# Recognizing a charged helical surface: an antibody Fv against a MerR-family regulator

A surface that mixes acids, arginines and hydrophobic patches poses a difficult chemical problem. A binder must cover the nonpolar groups while compensating every charge it takes away from water. The target here is a bacterial DNA-binding transcriptional regulator of the MerR family, and the binder is an antibody Fv. All structures and outcomes, including every statement about binding, come from computation rather than experiment.

Target sequence: MATTRYCLVRYEEAGQYLRIEQVAEACGVHPELIDRFVRLGLIDPVDNESELLLFELDTVPLVRKIIRLRNDLGINYAGVGVVIDLLDRLDSLERRIEILEEQIAKLIALAST

Starting Fv: VH: QVQLVQSGAEVKKPGSSVKVSCKASGGSISYTPVSWVRQAPGQGLEWMGWIFPEEDTTNYAQKFQGRVIITADESSNTAYMELNSLKSEDTAVYYCAKREERYYSSGYYGSGLALAIWGQGTMVTVSS VL: DIVLTQTPLSLPVSLGDQASISCRSSQSLLSDRLRKRLHWYLQKPGQSPKLLIYKASKRASGVPDRFSGSGSGTDFTLKISRVEAEDLGVYFCSQPLYGWTYTFGAGTKLELK

Predicted complex (target, then binder):
Amino acid sequence: MATTRYCLVRYEEAGQYLRIEQVAEACGVHPELIDRFVRLGLIDPVDNESELLLFELDTVPLVRKIIRLRNDLGINYAGVGVVIDLLDRLDSLERRIEILEEQIAKLIALAST
Amino acid sequence: QVQLVQSGAEVKKPGSSVKVSCKASGGSISYTPVSWVRQAPGQGLEWMGWIFPEEDTTNYAQKFQGRVIITADESSNTAYMELNSLKSEDTAVYYCAKREERYYSSGYYGSGLALAIWGQGTMVTVSS
Amino acid sequence: DIVLTQTPLSLPVSLGDQASISCRSSQSLLSDRLRKRLHWYLQKPGQSPKLLIYKASKRASGVPDRFSGSGSGTDFTLKISRVEAEDLGVYFCSQPLYGWTYTFGAGTKLELK
């Protein structure tokens, strides 16, 4: 894979962001498709005070997933949106399970002492 | 800023259909979704569905699936909502609404899918 | 479906009072991204709804700074620091799920005592 150089925009002290052209280049698509995904609400740009349209780095794998779902499943973008939001929910549930498992392990350790 | 102007009030009999129009000016209806929201007298807001004209893609609330048809005519810059098999409980004010109109190089999309632009509403009364 | 519970349903005030309106989402397991999609609208008597606050805390264009939004998780609050006559009406919260649907709270009527 060709090396992609990101133009890092320091909006906040801790943030690194991509411009729409960088997202498009990383995903092998035209910037108009990225803009369409924003207009559809499939991806969200960063909330900022600047007039620049900026994206977090994890937008790239999200865009790739949208394209794969569209191409591999042949579903329209409304269906893709539902799938993306359901996957977000699954990820949140898995994280909650991990937290609860840690809490159980701590309680078991306490009872062993 | 985009402005949305809706068709006038209608009185309908039960079992008939109504088609409400929503014409945009100051911008195109094509590039962001057009949503339809209704409000029965003294009640809250109820989302019905939306259309994204550029992709000819619709999504309907489950309650209205099978009764509502949302369309758009890009040449007249007008969206339409048709509700079939009307019942008295369909008496309501019907609104069209859109998110803020911005293109990728020119500004904020920070409001997400928030409905920043609303039509004036169309009263539909269903009575015998 | 998400249920948004607003409290109170009616909030009588005097002009100049501070007002606080709550919105609680039934969807406790949404990702942080989806939780931030909480919006507030004001509907004045005889008018269409108007966007006040988007993404929980951001004021829409032209909204005075006496309006503030806050919250995370399932609990969100709209505050008005000093109520003016033009603020009277019904306040609705909304939280789209899956990027494509809108759910509205039942509304809170802000009215004079």

Numbering runs sequentially along each chain. Binder residues are marked VH or VL, and all others belong to the target. Each trial is compared with the baseline, the best design so far.

## 1. VH Gly107 to Lys and VL Tyr98 to Ile

Predicted binding remains comparable after these mutations. In CDR-L3, VL Tyr98 lies against Asp85 and Leu86 and hydrogen-bonds to Asp85 through its backbone. Isoleucine gives up these contacts for Val82, perhaps an even exchange. In CDR-H3, VH Gly107 only grazes Leu53, and lysine finds no lasting partner. The starting design remains the baseline.

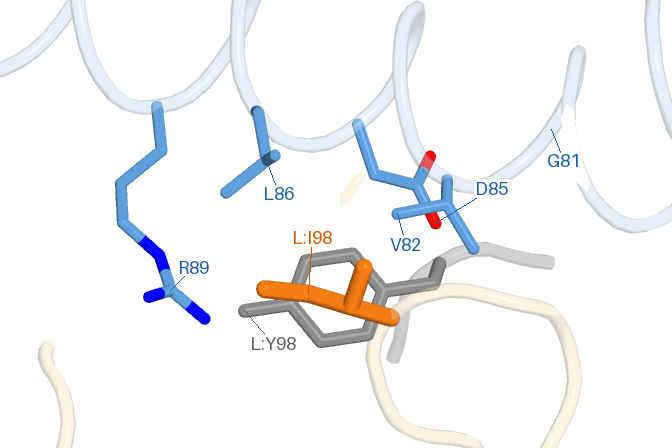
VL Tyr98 to Ile near target Val82, Asp85 and Leu86, with the old side chain gray, the new one orange and target residues blue. Throughout, dashed lines are the polar contacts of just the one model drawn; the text goes by what most predictions agree on, which may be fewer bonds.

## 2. VH Tyr31 to Lys and VL Trp100 to Tyr

For binding to the target, this pair is predicted to be neutral. In CDR-H1, VH Lys31 preserves the tyrosine's packing and backbone hydrogen bond with Arg39, a bond that needs no particular side chain. VL Trp100 covers Leu40, Leu42, Tyr77, Ala78 and Gly81, whereas the smaller tyrosine reaches Gly41, Leu42 and Gly81. Neither mutation is kept.

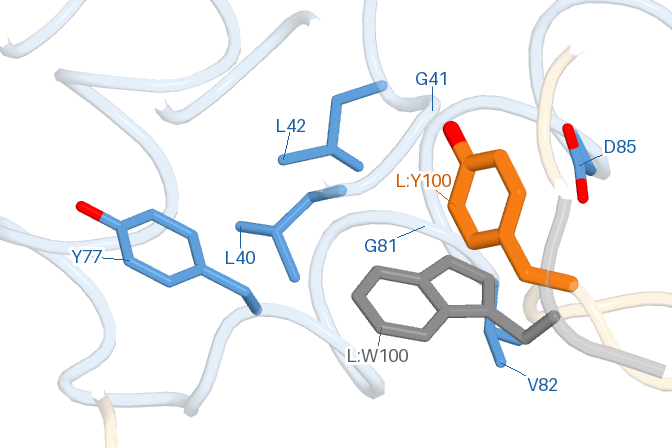
VL Trp100 to Tyr near target Leu40, Leu42, Tyr77 and Gly81.

## 3. VH Phe52 to Tyr and VH Glu55 to Phe

Once these CDR-H2 mutations are introduced, the Fv becomes a far weaker binder in the model, with no reliable pose. In the baseline, VH Phe52 rests on Arg36 and Leu40, while VH Glu55 touches Tyr77 and forms a salt bridge with Arg36. Adding a hydroxyl and replacing an acid with a ring may crowd this arginine, but the two effects cannot be separated. The baseline stands.

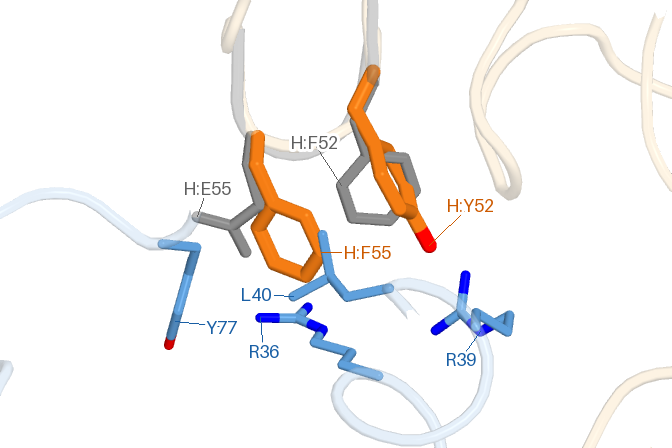
VH Phe52 to Tyr and VH Glu55 to Phe near target Arg36, Arg39, Leu40 and Tyr77.

## 4. VH Thr57 to Asp and VL Trp100 to Leu

In silico, these mutations should raise affinity for the target. VH Thr57, in CDR-H2, only brushes Asn76 and Ala78. Aspartate packs against Asn76 and hydrogen-bonds to both it and the Tyr77 backbone, while neighboring VH Thr58 gains a backbone bond to Asn76.

VL Leu100 surrenders the tryptophan's broad hydrophobic contact and just skims Asp85. A carboxylate is a good acceptor for amide groups, so the new bonds plausibly explain the gain, although neither mutation is tested alone. Both enter the baseline.

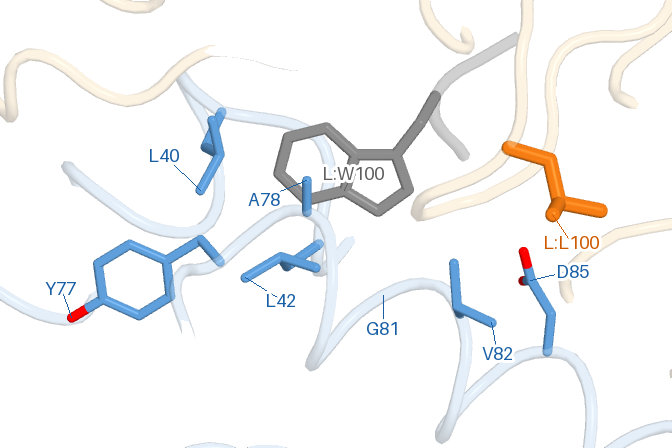
VL Trp100 to Leu near target Leu40, Leu42, Tyr77 and Asp85.

## 5. VH Tyr31 to Lys and VH Asp57 to Arg

Should this pair be adopted, the target is expected to be held far more weakly. No dependable pose emerges. Arginine cannot replace VH Asp57 as a hydrogen-bond acceptor at Asn76 and Tyr77. Since VH Lys31 retains its Arg39 contacts in trial 2, suspicion falls mainly on the charge reversal. Both mutations are discarded.

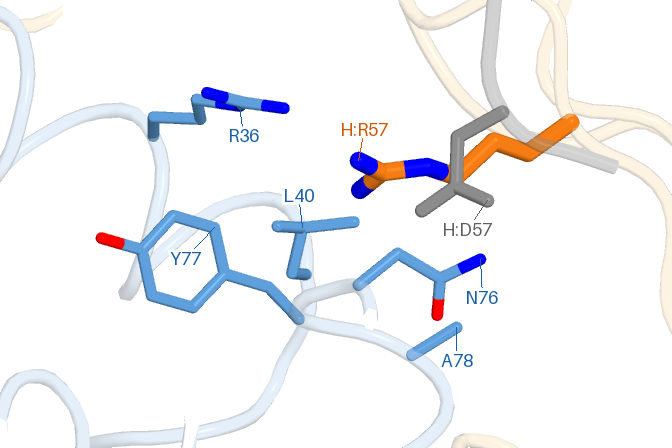
VH Asp57 to Arg near target Asn76, Tyr77 and Ala78.

## 6. VH Phe52 to Trp and VH Arg102 to Leu

In comparison to the baseline, this Fv shows a large loss of predicted affinity. VH Trp52 still meets Arg36 and Leu40. In CDR-H3, VH residue 102 trades a glancing contact with Leu53 for equally faint ones with Asp35 and Arg39.

Elsewhere, VH Arg99 gains packing on Arg39 as VH Tyr31 loses it, and the bond from VH Thr58 to Asn76 disappears. The larger ring may displace its neighbors, though these contacts hardly explain so large a loss. The baseline is unchanged.

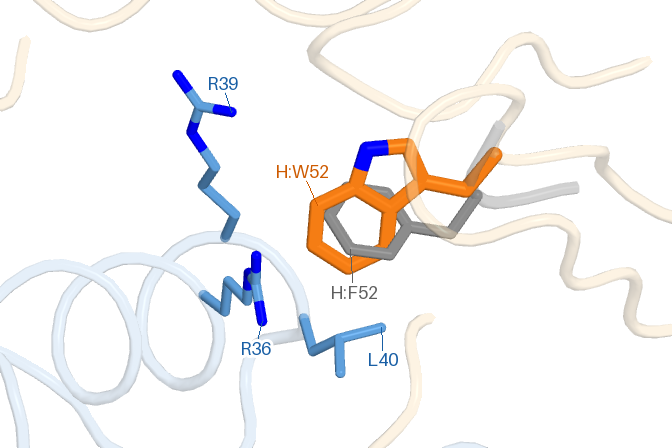
VH Phe52 to Trp near target Arg36, Arg39 and Leu40.

## 7. VL Gly99 to Gln

Modelled binding after this CDR-L3 mutation remains comparable. Glycine bonds to Asp85 through its backbone. Glutamine also hydrogen-bonds to Asp85 and adds packing on Gly81 and Val82. The bond from VH Thr58 to Asn76 is lost, possibly offsetting these additions. Glycine is retained.

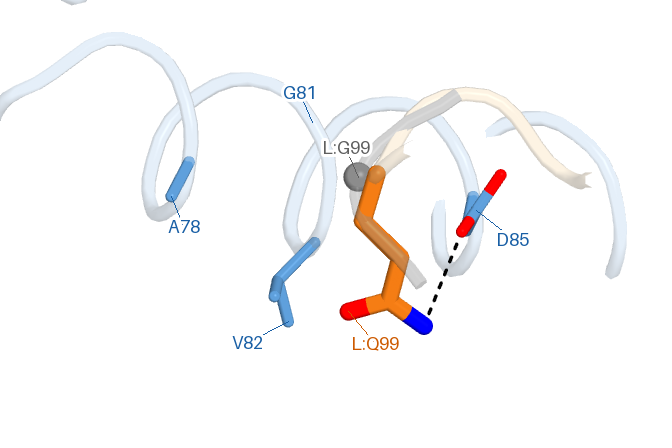
VL Gly99 to Gln near target Gly81, Val82 and Asp85.

## 8. VH Glu55 to Gln and VL Tyr98 to Thr

These mutations are computed to be neutral for binding. VH Gln55 stays against Arg36 and Tyr77 but cannot form a salt bridge. VL Thr98 keeps the backbone bond to Asp85 while shedding the ring's packing, which in this baseline spans Leu42, Gly81, Ile84 and Asp85. The hydrogen bonds to Asn76 also lapse. The contacts do not explain why these losses cost so little, and neither mutation is carried forward.

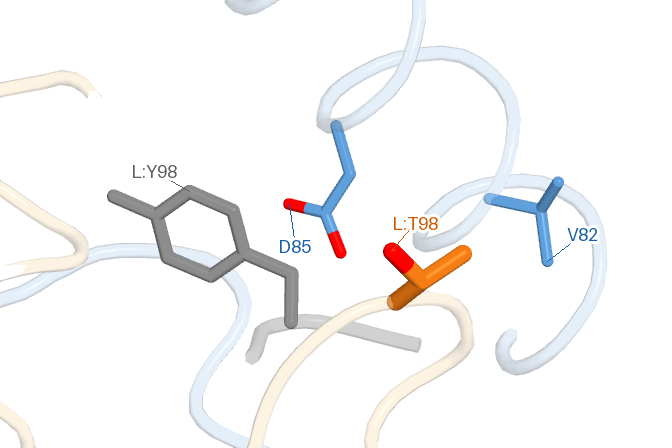
VL Tyr98 to Thr near target Val82 and Asp85, with the old binder laid onto the new pose.

## 9. VH Tyr109 to Thr and VL Gly99 to Leu

Once these mutations are introduced, the Fv is predicted to bind neither more tightly nor more weakly. VH Tyr109, in CDR-H3, has no stable contact in this baseline, and threonine only grazes Asn48. VL Leu99 loses the backbone bond to Asp85 but reaches Leu40, Leu42, Tyr77 and Ala78, the patch once covered by VL Trp100. The packing may simply repay the lost bond. The baseline stays.

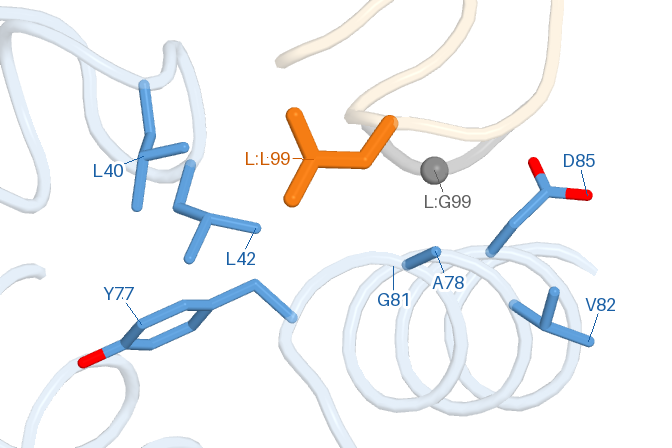
VL Gly99 to Leu near target Leu40, Leu42, Tyr77, Ala78 and Asp85.

## 10. VH Asp57 to Arg and VL Leu100 to Tyr

In silico, this pair should sharply lower affinity, and no credible pose is found. VL Leu100 has only a marginal contact with Asp85 to lose, and tyrosine is tolerated there in trial 2. Removing the acceptor that faces Asn76 and Tyr77 is again the likelier cause. Neither mutation is kept.

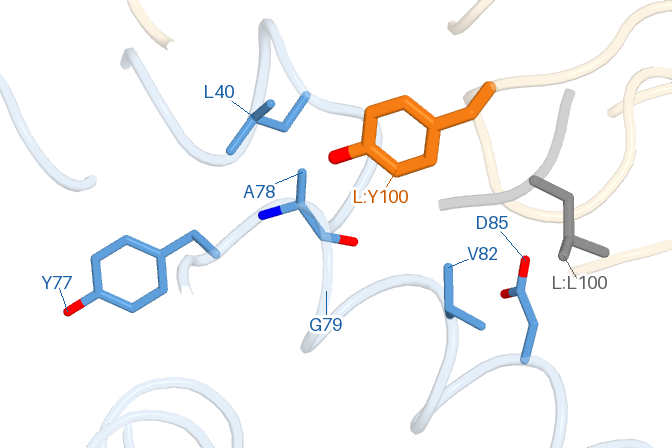
VL Leu100 to Tyr near target Leu40, Tyr77, Ala78 and Asp85.

## 11. VH Leu113 to Thr

Should this CDR-H3 mutation be adopted, the target is predicted to be held more tightly. Leucine presses against Gly41, whereas the smaller, polar threonine only brushes Asp44, and the pose shifts. VH Phe52 gains packing on Arg39 and VL Ser28 a backbone bond to Ser92, while contacts with Tyr77, Asp88 and Leu93 are lost.

Because threonine contributes so little directly, the benefit probably comes from letting the Fv settle differently. This design becomes the baseline.

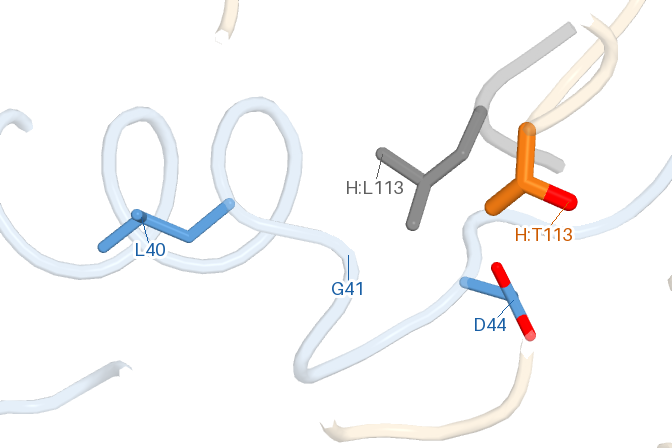
VH Leu113 to Thr near target Leu40, Gly41 and Asp44.

## 12. VH Tyr108 to Arg

In comparison to the baseline, the Fv carrying this mutation shows essentially no change in computed affinity. Neither side chain makes a persistent contact from this CDR-H3 position, so the added charge apparently has nothing to act on. VH Phe52 loses its packing on Arg39 without evident cost. Tyrosine stays.

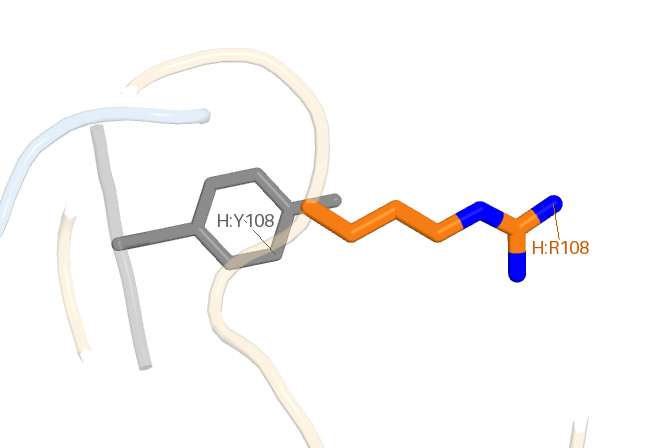
VH Tyr108 to Arg, with the old binder laid onto the new pose and no target residue close enough to be drawn.

## 13. VH Tyr31 to Lys and VH Asp57 to Arg

Predicted binding deteriorates greatly when this pair from trial 5 is applied to the present baseline. VH Arg57 touches Asn76 without the aspartate's hydrogen bond, and VH Lys31 keeps only its backbone bond to Arg39. Arg36 loses both its packing with VH Phe52 and its salt bridge with VH Glu54. Extra positive charge near the target's arginines plausibly loosens this whole region. Both mutations are set aside.

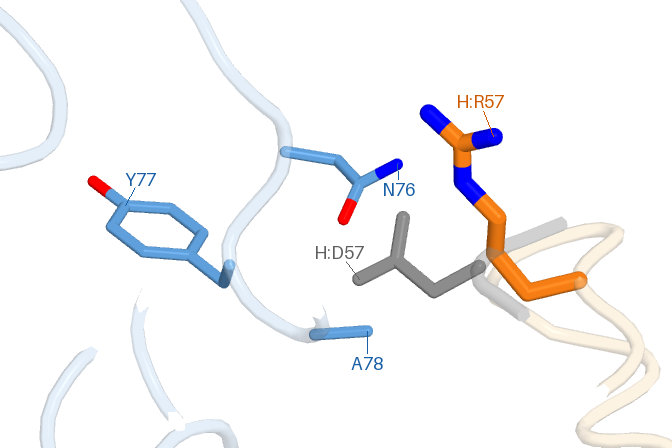
VH Asp57 to Arg near target Asn76, Tyr77 and Ala78.

## 14. VH Arg102 to Ile and VH Ser105 to Leu

For binding to the target, these CDR-H3 mutations are predicted to be beneficial. VH Arg102 has no regular partner, whereas isoleucine packs against Arg39, whose aliphatic stem offers a nonpolar surface. VH residue 105 makes no steady contact as either serine or leucine.

Nearby, VH Tyr104 gains packing on Pro31 and Glu32, and VH Tyr109 pairs its backbone with that of Glu51, although VL Lys55 loses a salt bridge with Asp47. The loop seems better seated. Leucine at VH 102 accompanies a loss in trial 6, so hydrophobicity there is no guarantee. Both mutations are kept.

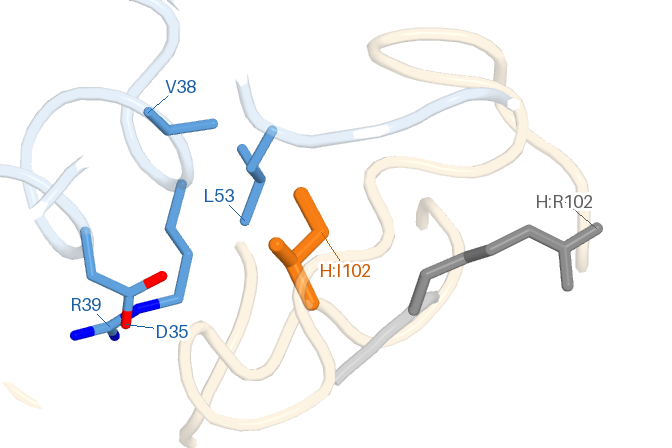
VH Arg102 to Ile near target Asp35, Val38, Arg39 and Leu53.

## The resulting design

The best design overall carries VH Asp57, Ile102, Leu105 and Thr113, together with VL Leu100. It is predicted to bind far better than the starting Fv, and its interface is modelled with confidence.

Final Fv: VH: QVQLVQSGAEVKKPGSSVKVSCKASGGSISYTPVSWVRQAPGQGLEWMGWIFPEEDDTNYAQKFQGRVIITADESSNTAYMELNSLKSEDTAVYYCAKREEIYYLSGYYGSGTALAIWGQGTMVTVSS VL: DIVLTQTPLSLPVSLGDQASISCRSSQSLLSDRLRKRLHWYLQKPGQSPKLLIYKASKRASGVPDRFSGSGSGTDFTLKISRVEAEDLGVYFCSQPLYGLTYTFGAGTKLELK

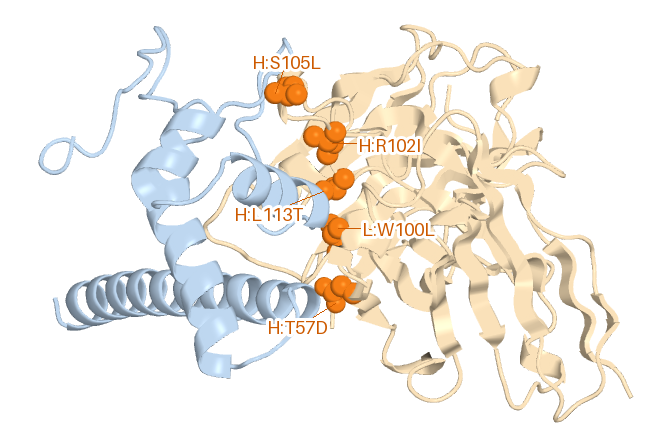
The whole final complex, with the target pale blue, the binder pale orange and side chains that differ from the start as orange spheres.

## What this target wants from a binder

The predictions favor an acidic CDR-H2, with VH Glu54 and Glu55 facing the helical arginines Arg36 and Arg39, and VH Asp57 accepting hydrogen bonds at Asn76 and Tyr77. They favor moderate hydrophobic bulk alongside, with VH Phe52 on Arg36 and Leu40 and VH Ile102 on Arg39. A smaller, polar residue suits VH 113.

In the final model, VH Tyr104 covers Ile20 and Pro31, and VH Tyr109 covers Val38, Pro45 and Leu53. VL Arg33, Arg35, Arg37, Lys55 and Lys58 complement the acidic loop bearing Asp44, Asp47 and Glu51, though no trial varies these basic residues. VL positions 98 to 100 accept varied side chains, and extra packing there brings no clear predicted gain.

The changes to avoid are arginine at VH 57 and larger rings at VH 52. Each appears only in paired mutations, but always with a large predicted loss of affinity.